# Side-chain replacements in a minibinder against a bacterial deaminase-reductase domain protein

The target was a bifunctional deaminase-reductase C-terminal domain-containing protein from Bacilli.

Target sequence: MQKSTVLFYGAISLDGYLARENHSLDWLIGTEGEEDTGFSEFYETVDTILMGRNTYEQILILSPEEFPYKNKKCYIFSSTLTGSNKYVEFINEDIIGFTKSLKEQEGKRIWLVGGGEVLQPLLKANIIDEFIIQIAPSIIGRGIPLFVPGNYEKDLTLVDVRRYKQFAELHYTKY

Starting binder sequence: MEKKIKKMRLVIRNKKDGDNFNDDDIVADIVFRANGDGLLLILAYIASALSDFDIQARKVEIED

In silico complex, binder last:
């Protein structure tokens, strides 16, 4: 019997940024290797997705024909939207508390999509069990960091390292 | 899931009344390559990065 694990899967610059200060991803998108980063293999291991309402609404704008994350349990954190639809369930609960409750259930991986308002509390509360981080071949000097400076140091175990052309992928777990 | 890699262009602009676009409104004009699953990842990156923006977007497949 295996309890669900929370995982961050995403890309950063070599110097640790998710995006430029203006939120641009020009250093990431278009990078050789982006067409096959091993995401399909990872995605098959996921049964649950967490995202914030703002990220959800951007997904709808970017994919207006249909919500693209089908056949996964998708939870959207929102203080105003309620209920569920064909694809998602809206959650008006404390992000940390709800995520802890999911981890007590048997399941596979919970992919934490973001945005920062969901990601940062879970990082600070030591809720994230695994990190699969793809490092793009760029130093951008400044931007929106994955790891905001703070008092939440921890040791990790390196599980695996992979290369996807210009991306270096690191897989860490906390146990 | 579709395994064919497609070349895509995604244009993102600040939202305006009447959907009138101009160069001053462009947030991103991105060309990328992805298969069906890869598109899911690209969408997640962009949506998370631009979560606080009030945007309009158009995504089209283009020729290699």
């Amino acid at each position: 019997m295996q309890k669900s694990t929370v995982l961050f899967y995403g890309a950063i610059s070599l110097d640790g940024y998710l995006a430029r200060e203006n939120h641009s991803l020009d250093w990431l998108i278009g990078t050789e290797g982006e067409e096959d980063t091993g995401f399909s293999e990872f995605y098959e291991t996921v049964d649950t997705i967490l995202m914030g309402r703002n990220t959800y609404e951007q997904i709808l704008i970017l994919s207006p024909e249909e919500f693209p994350y089908k056949n996964k349990k998708c939870y959207i954190f929102s203080s105003t939207l309620t209920g569920s639809n064909k694809y998602v369930e809206f959650i008006n609960e404390d992000i940390i508390g709800f995520t802890k409750s999911l981890k007590e259930q048997e399941g596979k991986r919970i992919w934490l999509v973001g945005g920062g308002e969901v990601l940062q509390p879970l990082l600070k509360a030591n809720i994230i069990d695994e990190f699969i981080i793809q490092i793009a071949p760029s130093i951008i000097g400044r931007g929106i960091p994955l790891f905001v400076p703070g008092n939440y140091e921890k040791d990790l175990t390196l599980v695996d390292v992979r290369r996807y052309k210009q991306f270096a992928e690191l897989h860490y777990t906390k146990y | 899931m579709e395994k064919k890699i497609k070349k895509m262009r995604l244009v993102i602009r600040n939202k305006k009344d009447g959907d009138n676009f101009n160069d001053d409104d462009i947030v991103a004009d991105i060309v990328f390559r992805a298969n069906g699953d890869g598109l899911l990842l690209i969408l997640a990156y962009i949506a998370s990065a631009l979560s606080d923006f009030d945007i309009q977007a158009r995504k089209v497949e283009i020729e290699d």

All structures and binding effects described here were computed, and none was measured.

## 1. Q56A

Q56A reduced predicted binding relative to the starting design, which remained the baseline. Binder Q56, on strand 3, only grazed target I61, and alanine did the same. Elsewhere, binder I12 lost its contact with target L62. The contacts at the replaced position did not explain the result.

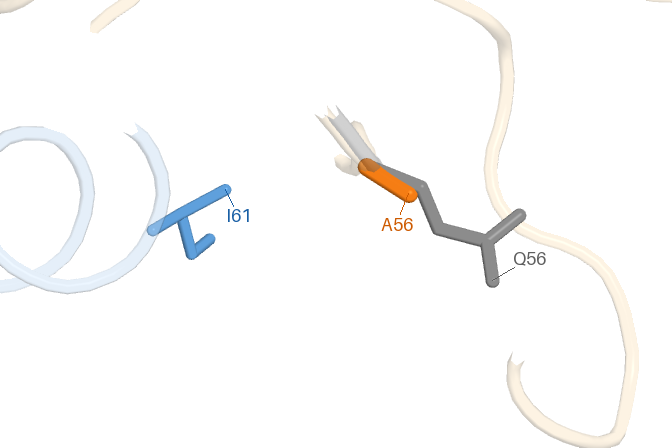
Q56A beside target I61, with the old side chain in gray, the new one in orange and the target in blue. Dashes in these pictures mark polar contacts in a single prediction; the text follows the consensus of the predictions, so the two can differ.

## 2. S51G

Predicted affinity fell sharply with S51G. Binder S51, in the loop after the helix, had rested against target N54, whereas glycine hydrogen-bonded to N54 through its backbone. The binder shifted, reaching target N22 and S24 while its L10 and I12 came off target L62. Glycine allows more backbone freedom and may have loosened a loop that helped position the binder.

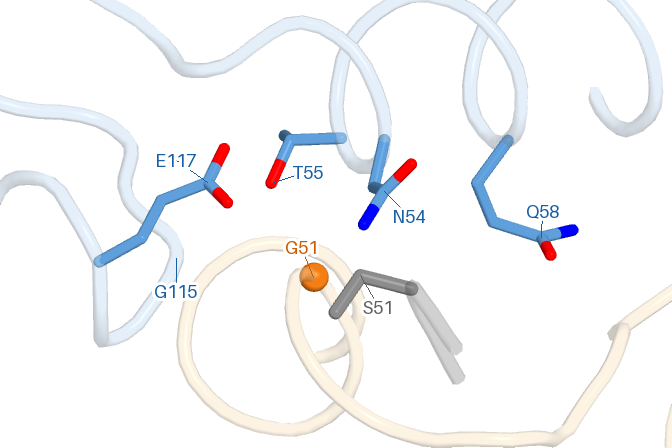
S51G among target N54, T55, Q58, G115 and E117.

## 3. A44L+S48P+F53H

Predicted binding was much weaker for A44L+S48P+F53H. In the baseline helix, A44 lay against target W111 and S48 hydrogen-bonded to the backbone of target V113, while the binder's loop residue F53 touched target H23. The mutant could not be placed reliably on the target. Proline may have distorted the helix, or leucine may have crowded W111, but neither was tested alone.

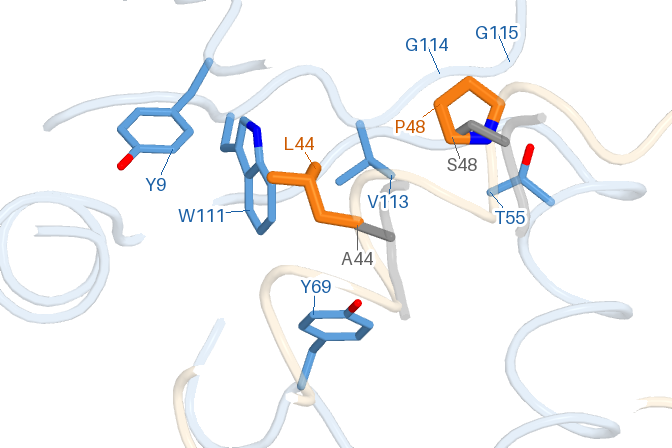
S48P and A44L laid onto the baseline pose, near target Y69, W111 and V113.

## 4. D37L+A44T+Y45Q

D37L+A44T+Y45Q, all in the helix, greatly reduced predicted binding. Binder D37 had hydrogen-bonded to target S40, and binder Y45 had fitted against target G10, A11 and L28, with a hydrogen bond to the A11 backbone. No dependable model of the new complex emerged. Leucine cannot form aspartate's side-chain bond, glutamine lacks tyrosine's broad ring, and threonine suits a helix less well than alanine, so any of the three could have contributed.

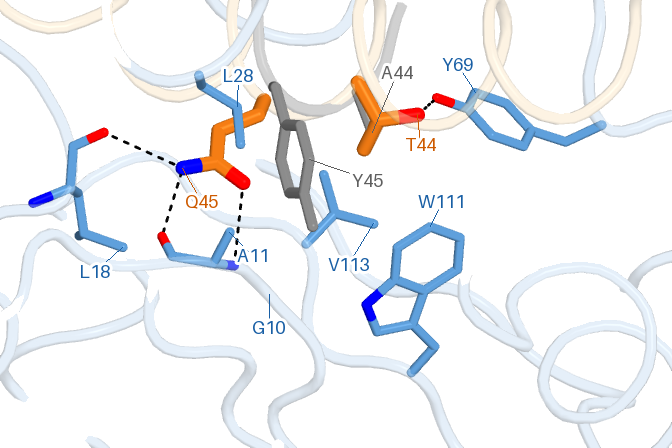
Y45Q and A44T with target G10, A11, L28, Y69 and W111.

## 5. S48D

On its own, S48D caused a large fall in predicted affinity. The serine's hydrogen bond from the helix to the backbone of target V113 disappeared, and aspartate sat against target F8 and L18 in a shifted pose. Binder L10 and I12 left target L62, and binder R33 lost its backbone bond to target E34. Placing a carboxylate among nonpolar side chains probably cost it hydration without supplying a polar partner.

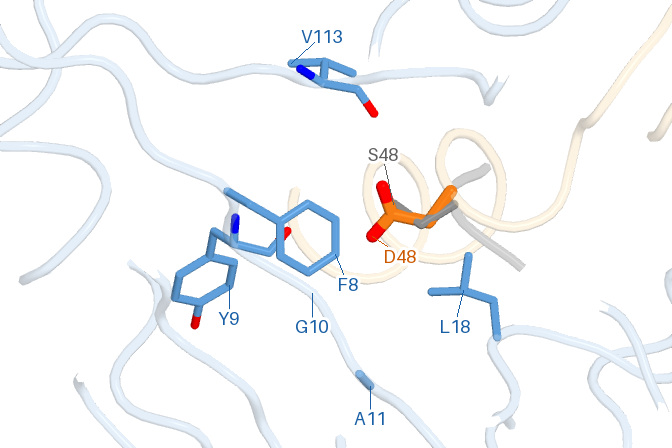
S48D near target F8, L18 and V113, with the old binder laid onto the new pose.

## 6. L10I+A34K+I46F

The mutant L10I+A34K+I46F had far weaker predicted binding. Binder L10 on strand 1 and I46 on the helix had both met target L62, and I46 also reached target I29. Binder A34 on strand 2 had no consistent partner. The mutant's placement was too uncertain to show new contacts. Phenylalanine might have been too bulky between I29 and L62, although its effect could not be separated from the others.

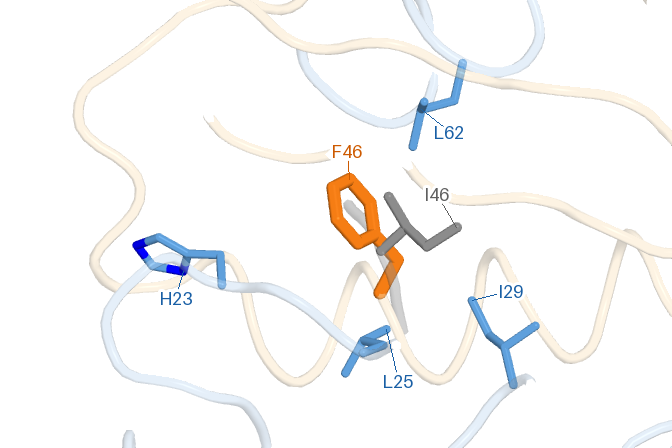
I46F with target H23, L25, I29 and L62.

## 7. A28S+D37A+I42L

With A28S+D37A+I42L, predicted affinity dropped steeply. Binder A28 on strand 2 had made no lasting contact. In the helix, D37 had engaged target F39 and S40, and I42 had leaned on target I29. The calculation gave no trustworthy binding position for the mutant. Removing the aspartate's hydrogen bond was a plausible cause, as was the altered branching beside I29.

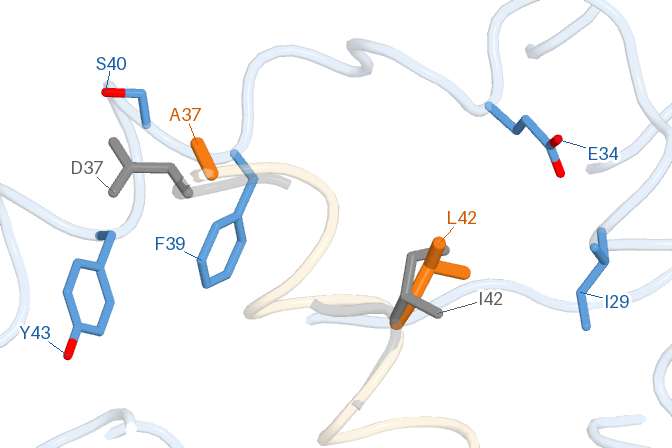
D37A and I42L with target I29, F39 and S40.

## 8. A47S+F53Y+A57V

A47S+F53Y+A57V left predicted binding strongly reduced. Binder A47 had faced target Q58 and I59 from the helix, binder F53 had met target H23, and binder A57 on strand 3 had brushed target I61 and L62. The new interface could not be modelled with confidence. A serine hydroxyl may have been a poor match for nonpolar I59, but that remained conjecture.

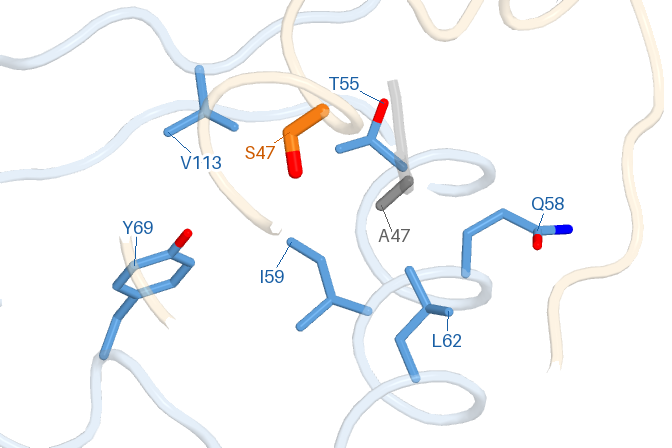
A47S among target T55, Q58, I59, L62 and V113.

## 9. I5T+Y45K+A47V

Predicted binding weakened greatly with I5T+Y45K+A47V. Binder I5, in a loop, had touched target E35, while the two helix positions lay centrally in the interface. With no reliable pose, the explanation rested on chemistry alone. Lysine put a charge where the tyrosine ring had met target G10, A11 and L28, and β-branched valine may have strained the helix beside target I59.

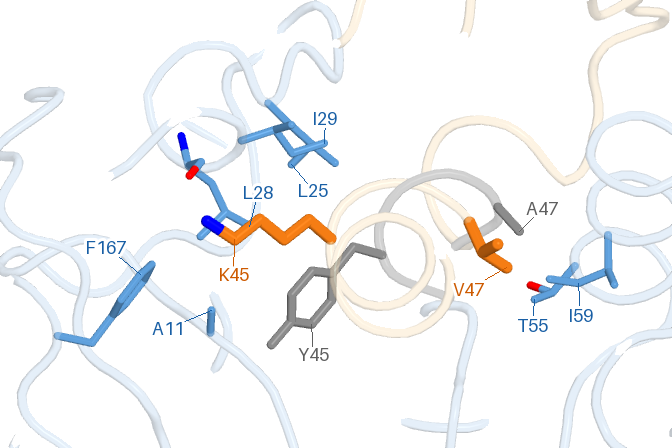
Y45K and A47V laid onto the baseline pose, near target A11, L28, T55 and I59.

## 10. I12F+R33K+F53K

A large loss of predicted affinity followed I12F+R33K+F53K. In the baseline, I12 on strand 1 contacted target L62, R33 on strand 2 bonded through its backbone to target E34, and F53 lay against target H23. Where this mutant sat remained uncertain. Lysine at binder position 33 could in principle keep a backbone bond, so the added bulk at 12 or the missing ring at 53 seemed likelier causes.

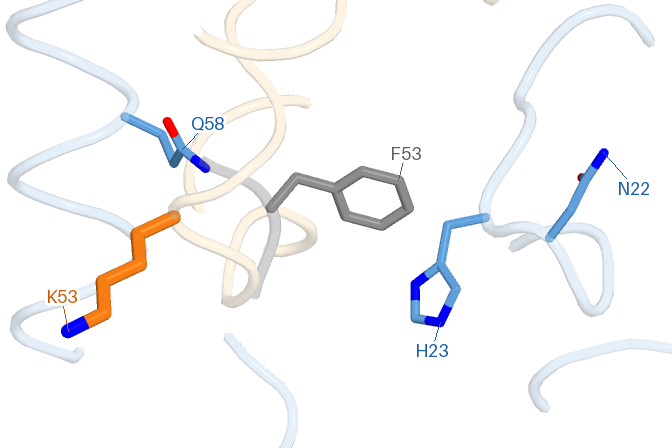
F53K laid onto the baseline pose, beside target N22, H23 and Q58.

## 11. L10I+R33Y+Q56F

For L10I+R33Y+Q56F, predicted binding was much weaker than for the baseline, still the starting design. Binder Y33 kept the backbone bond to target E34, and binder F56 skimmed target I61 as glutamine had. However, binder I10 only just reached target L62, binder I12 lost it, and the salt bridge from binder K59 to target E65 broke. Poorer coverage of L62 may have contributed, and a new contact between binder F53 and target N22 evidently did not compensate.

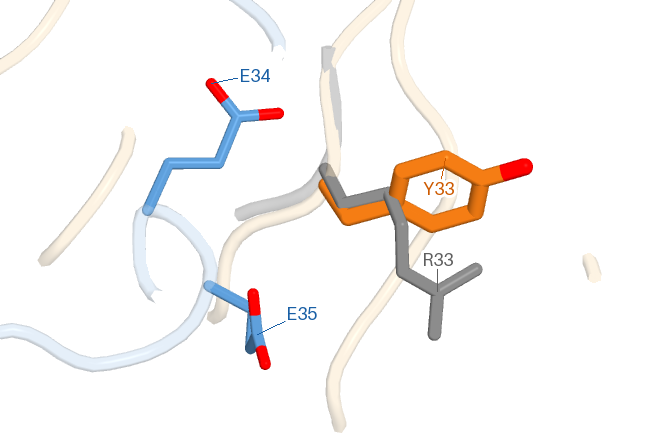
R33Y beside target E34 and E35.

## 12. G38K+A47L+K59I

G38K+A47L+K59I improved predicted binding and became the new baseline. In the helix, L47 kept alanine's contacts with target Q58 and I59 and extended to target T55, L62 and V113. On strand 3, the binder's new I59 gave up lysine's salt bridge with target E65 and settled against target L62. Binder K38 lightly touched target G33, E34 and T37 from a helix position that had lacked a stable partner.

The pose also moved. Binder L10 and I12 left target L62 and binder R33 lost its bond to target E34, while binder I12, A28 and I30 gained target L25, S24 and D26, respectively. Leucine plausibly filled a largely nonpolar pocket and, with the new isoleucine, took over the covering of L62. None of the three replacements was tested alone, so the gain belonged to the set.

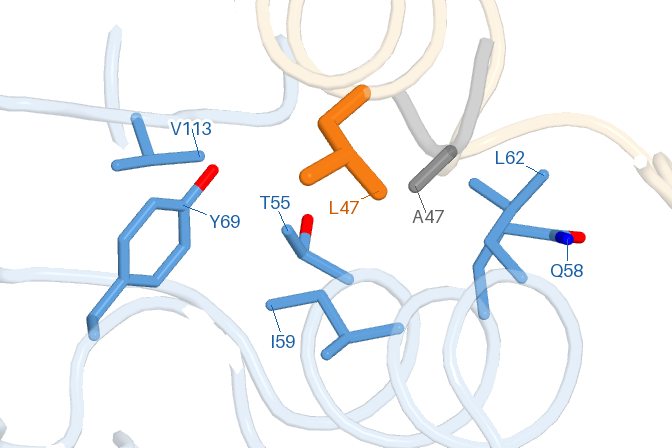
A47L among target T55, Q58, I59, L62 and V113.

## 13. A28D

Predicted affinity rose when A28D was added, and it was carried forward with G38K+A47L+K59I. Alanine on strand 2 had simply touched target S24. Aspartate kept that contact and hydrogen-bonded to both S24 and the backbone of target L25. Elsewhere, binder F32 gained target T31 and binder I46 lost target L25. A carboxylate readily accepts bonds from hydroxyls and backbone amides, and these apparently outweighed any repulsion from nearby target D26.

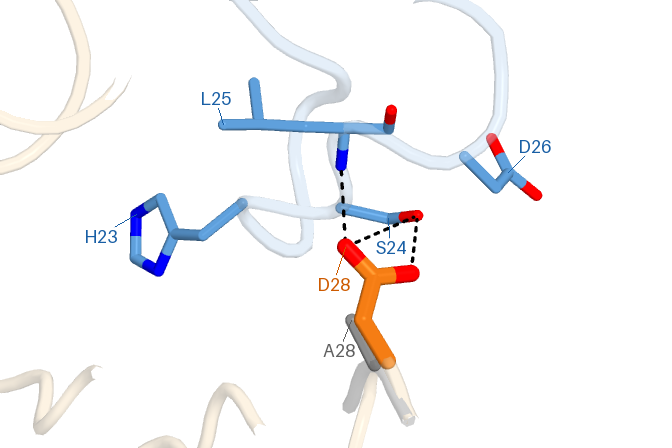
A28D with target H23, S24, L25 and D26.

## 14. L43A+A49G+S51R

Against the updated baseline, L43A+A49G+S51R sharply reduced predicted binding. Shortening binder L43 removed its contact with target P68. Binder G49 lost alanine's contact with target L18 and formed a backbone bond to target H23. In the loop, R51 exchanged serine's hydrogen bond to target T55 for contacts with target H23 and I144 and a bond to the target's P145 backbone. Binder F32 and R33 also let go of target T31. The new interactions probably could not offset the thinner nonpolar contact and a helix made more flexible by glycine.

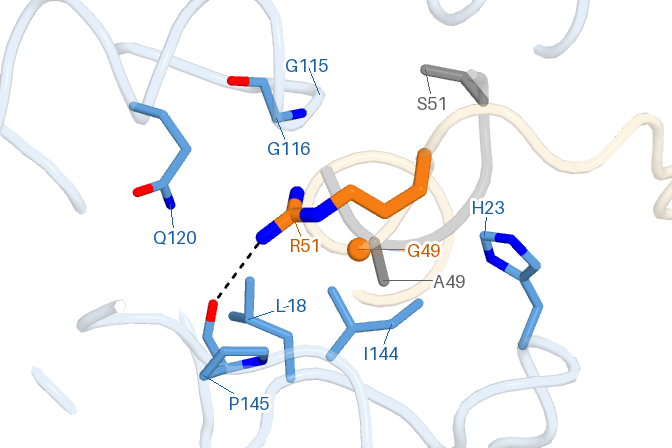
S51R and A49G near target L18, H23, I144 and P145, with the old binder laid onto the new pose.

## 15. L40D+A44D+F53Y

Predicted affinity fell far below the baseline with L40D+A44D+F53Y. Binder L40 had rested on target F39, binder A44 on target W111, and binder F53 on target H23 and I144. None of the new residues held a persistent contact. Two carboxylates on the helix face that met aromatic side chains were the likeliest problem, although the tyrosine's share was unknown.

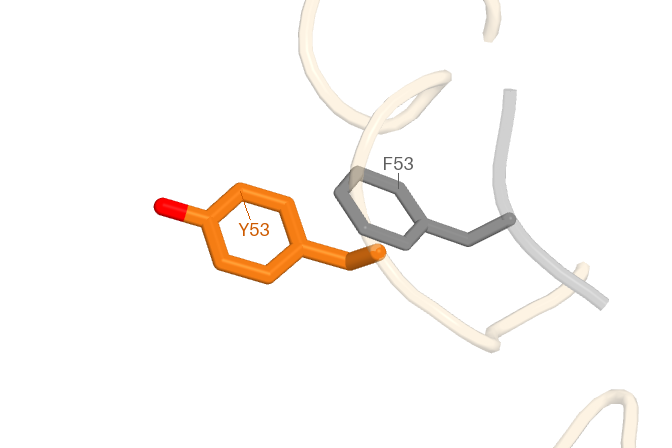
F53Y with the old binder laid onto the new pose and no target residue near enough to draw.

## 16. D37L+L41F+S48Y

D37L+L41F+S48Y made predicted binding much weaker, and the baseline was kept. Binder D37 had hydrogen-bonded to the side chains and backbones of target T37 and S40, whereas leucine merely touched target D36 and S40. Further along the helix, F41 retained target Y9 and F39 but lost T37, and Y48 added target L18 to serine's contact with target F8. Binder R33 gained a salt bridge with target E34 but lost its backbone pairing with target T31, and binder K38 lost its bond to target G30. Losing the D37 network may have mattered most, though the two larger rings could also have displaced the helix.

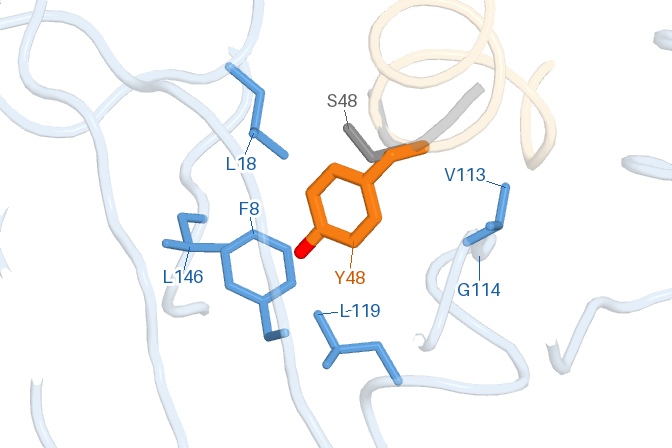
S48Y among target F8, L18, V113, L119 and L146.

## The resulting design and what the target favors

The best design was A28D+G38K+A47L+K59I, with a confidently modelled interface and far stronger predicted binding than the starting design.

Final binder sequence: MEKKIKKMRLVIRNKKDGDNFNDDDIVDDIVFRANGDKLLLILAYILSALSDFDIQARIVEIED

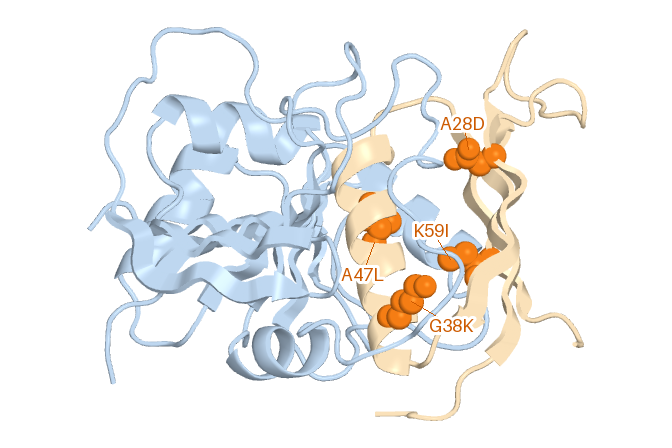
The final complex, with the target in pale blue, the binder in pale orange and the side chains of A28D+G38K+A47L+K59I as orange spheres.

The predictions favored a mostly nonpolar helix face at the center of the interface. Binder L40 and L41 covered target F39, binder I42 met target I29, and binder Y45 lay against target G10, A11 and L28 while hydrogen-bonding to target Q134. Leucine at binder position 47 reached into the pocket around target I59 and V113, and joined binder I46 and I59 on target L62. Small side chains were retained at binder positions 44 and 48. Every larger replacement there came with weaker predicted binding, although only S48D was tested alone.

Around that core, the predictions favored short polar side chains with specific partners: binder D28 for target S24 and the L25 backbone, binder D37 for target T37 and S40, binder S51 for target T55, and binder D52 for the backbone of target G116 and E117. Binder K38 paired with target E34, and phenylalanine at binder position 53 suited target H23 and I144.

They disfavored charges facing the nonpolar surface at binder positions 40, 44, 45 and 48, loss of the D37 carboxylate or the Y45 ring, and new glycine or proline at the end of the helix and in the following loop. Most of that evidence came from combined replacements. The single replacements gave the clearest contrast: aspartate raised predicted affinity where the target offered hydrogen-bond donors and lowered it greatly among nonpolar side chains.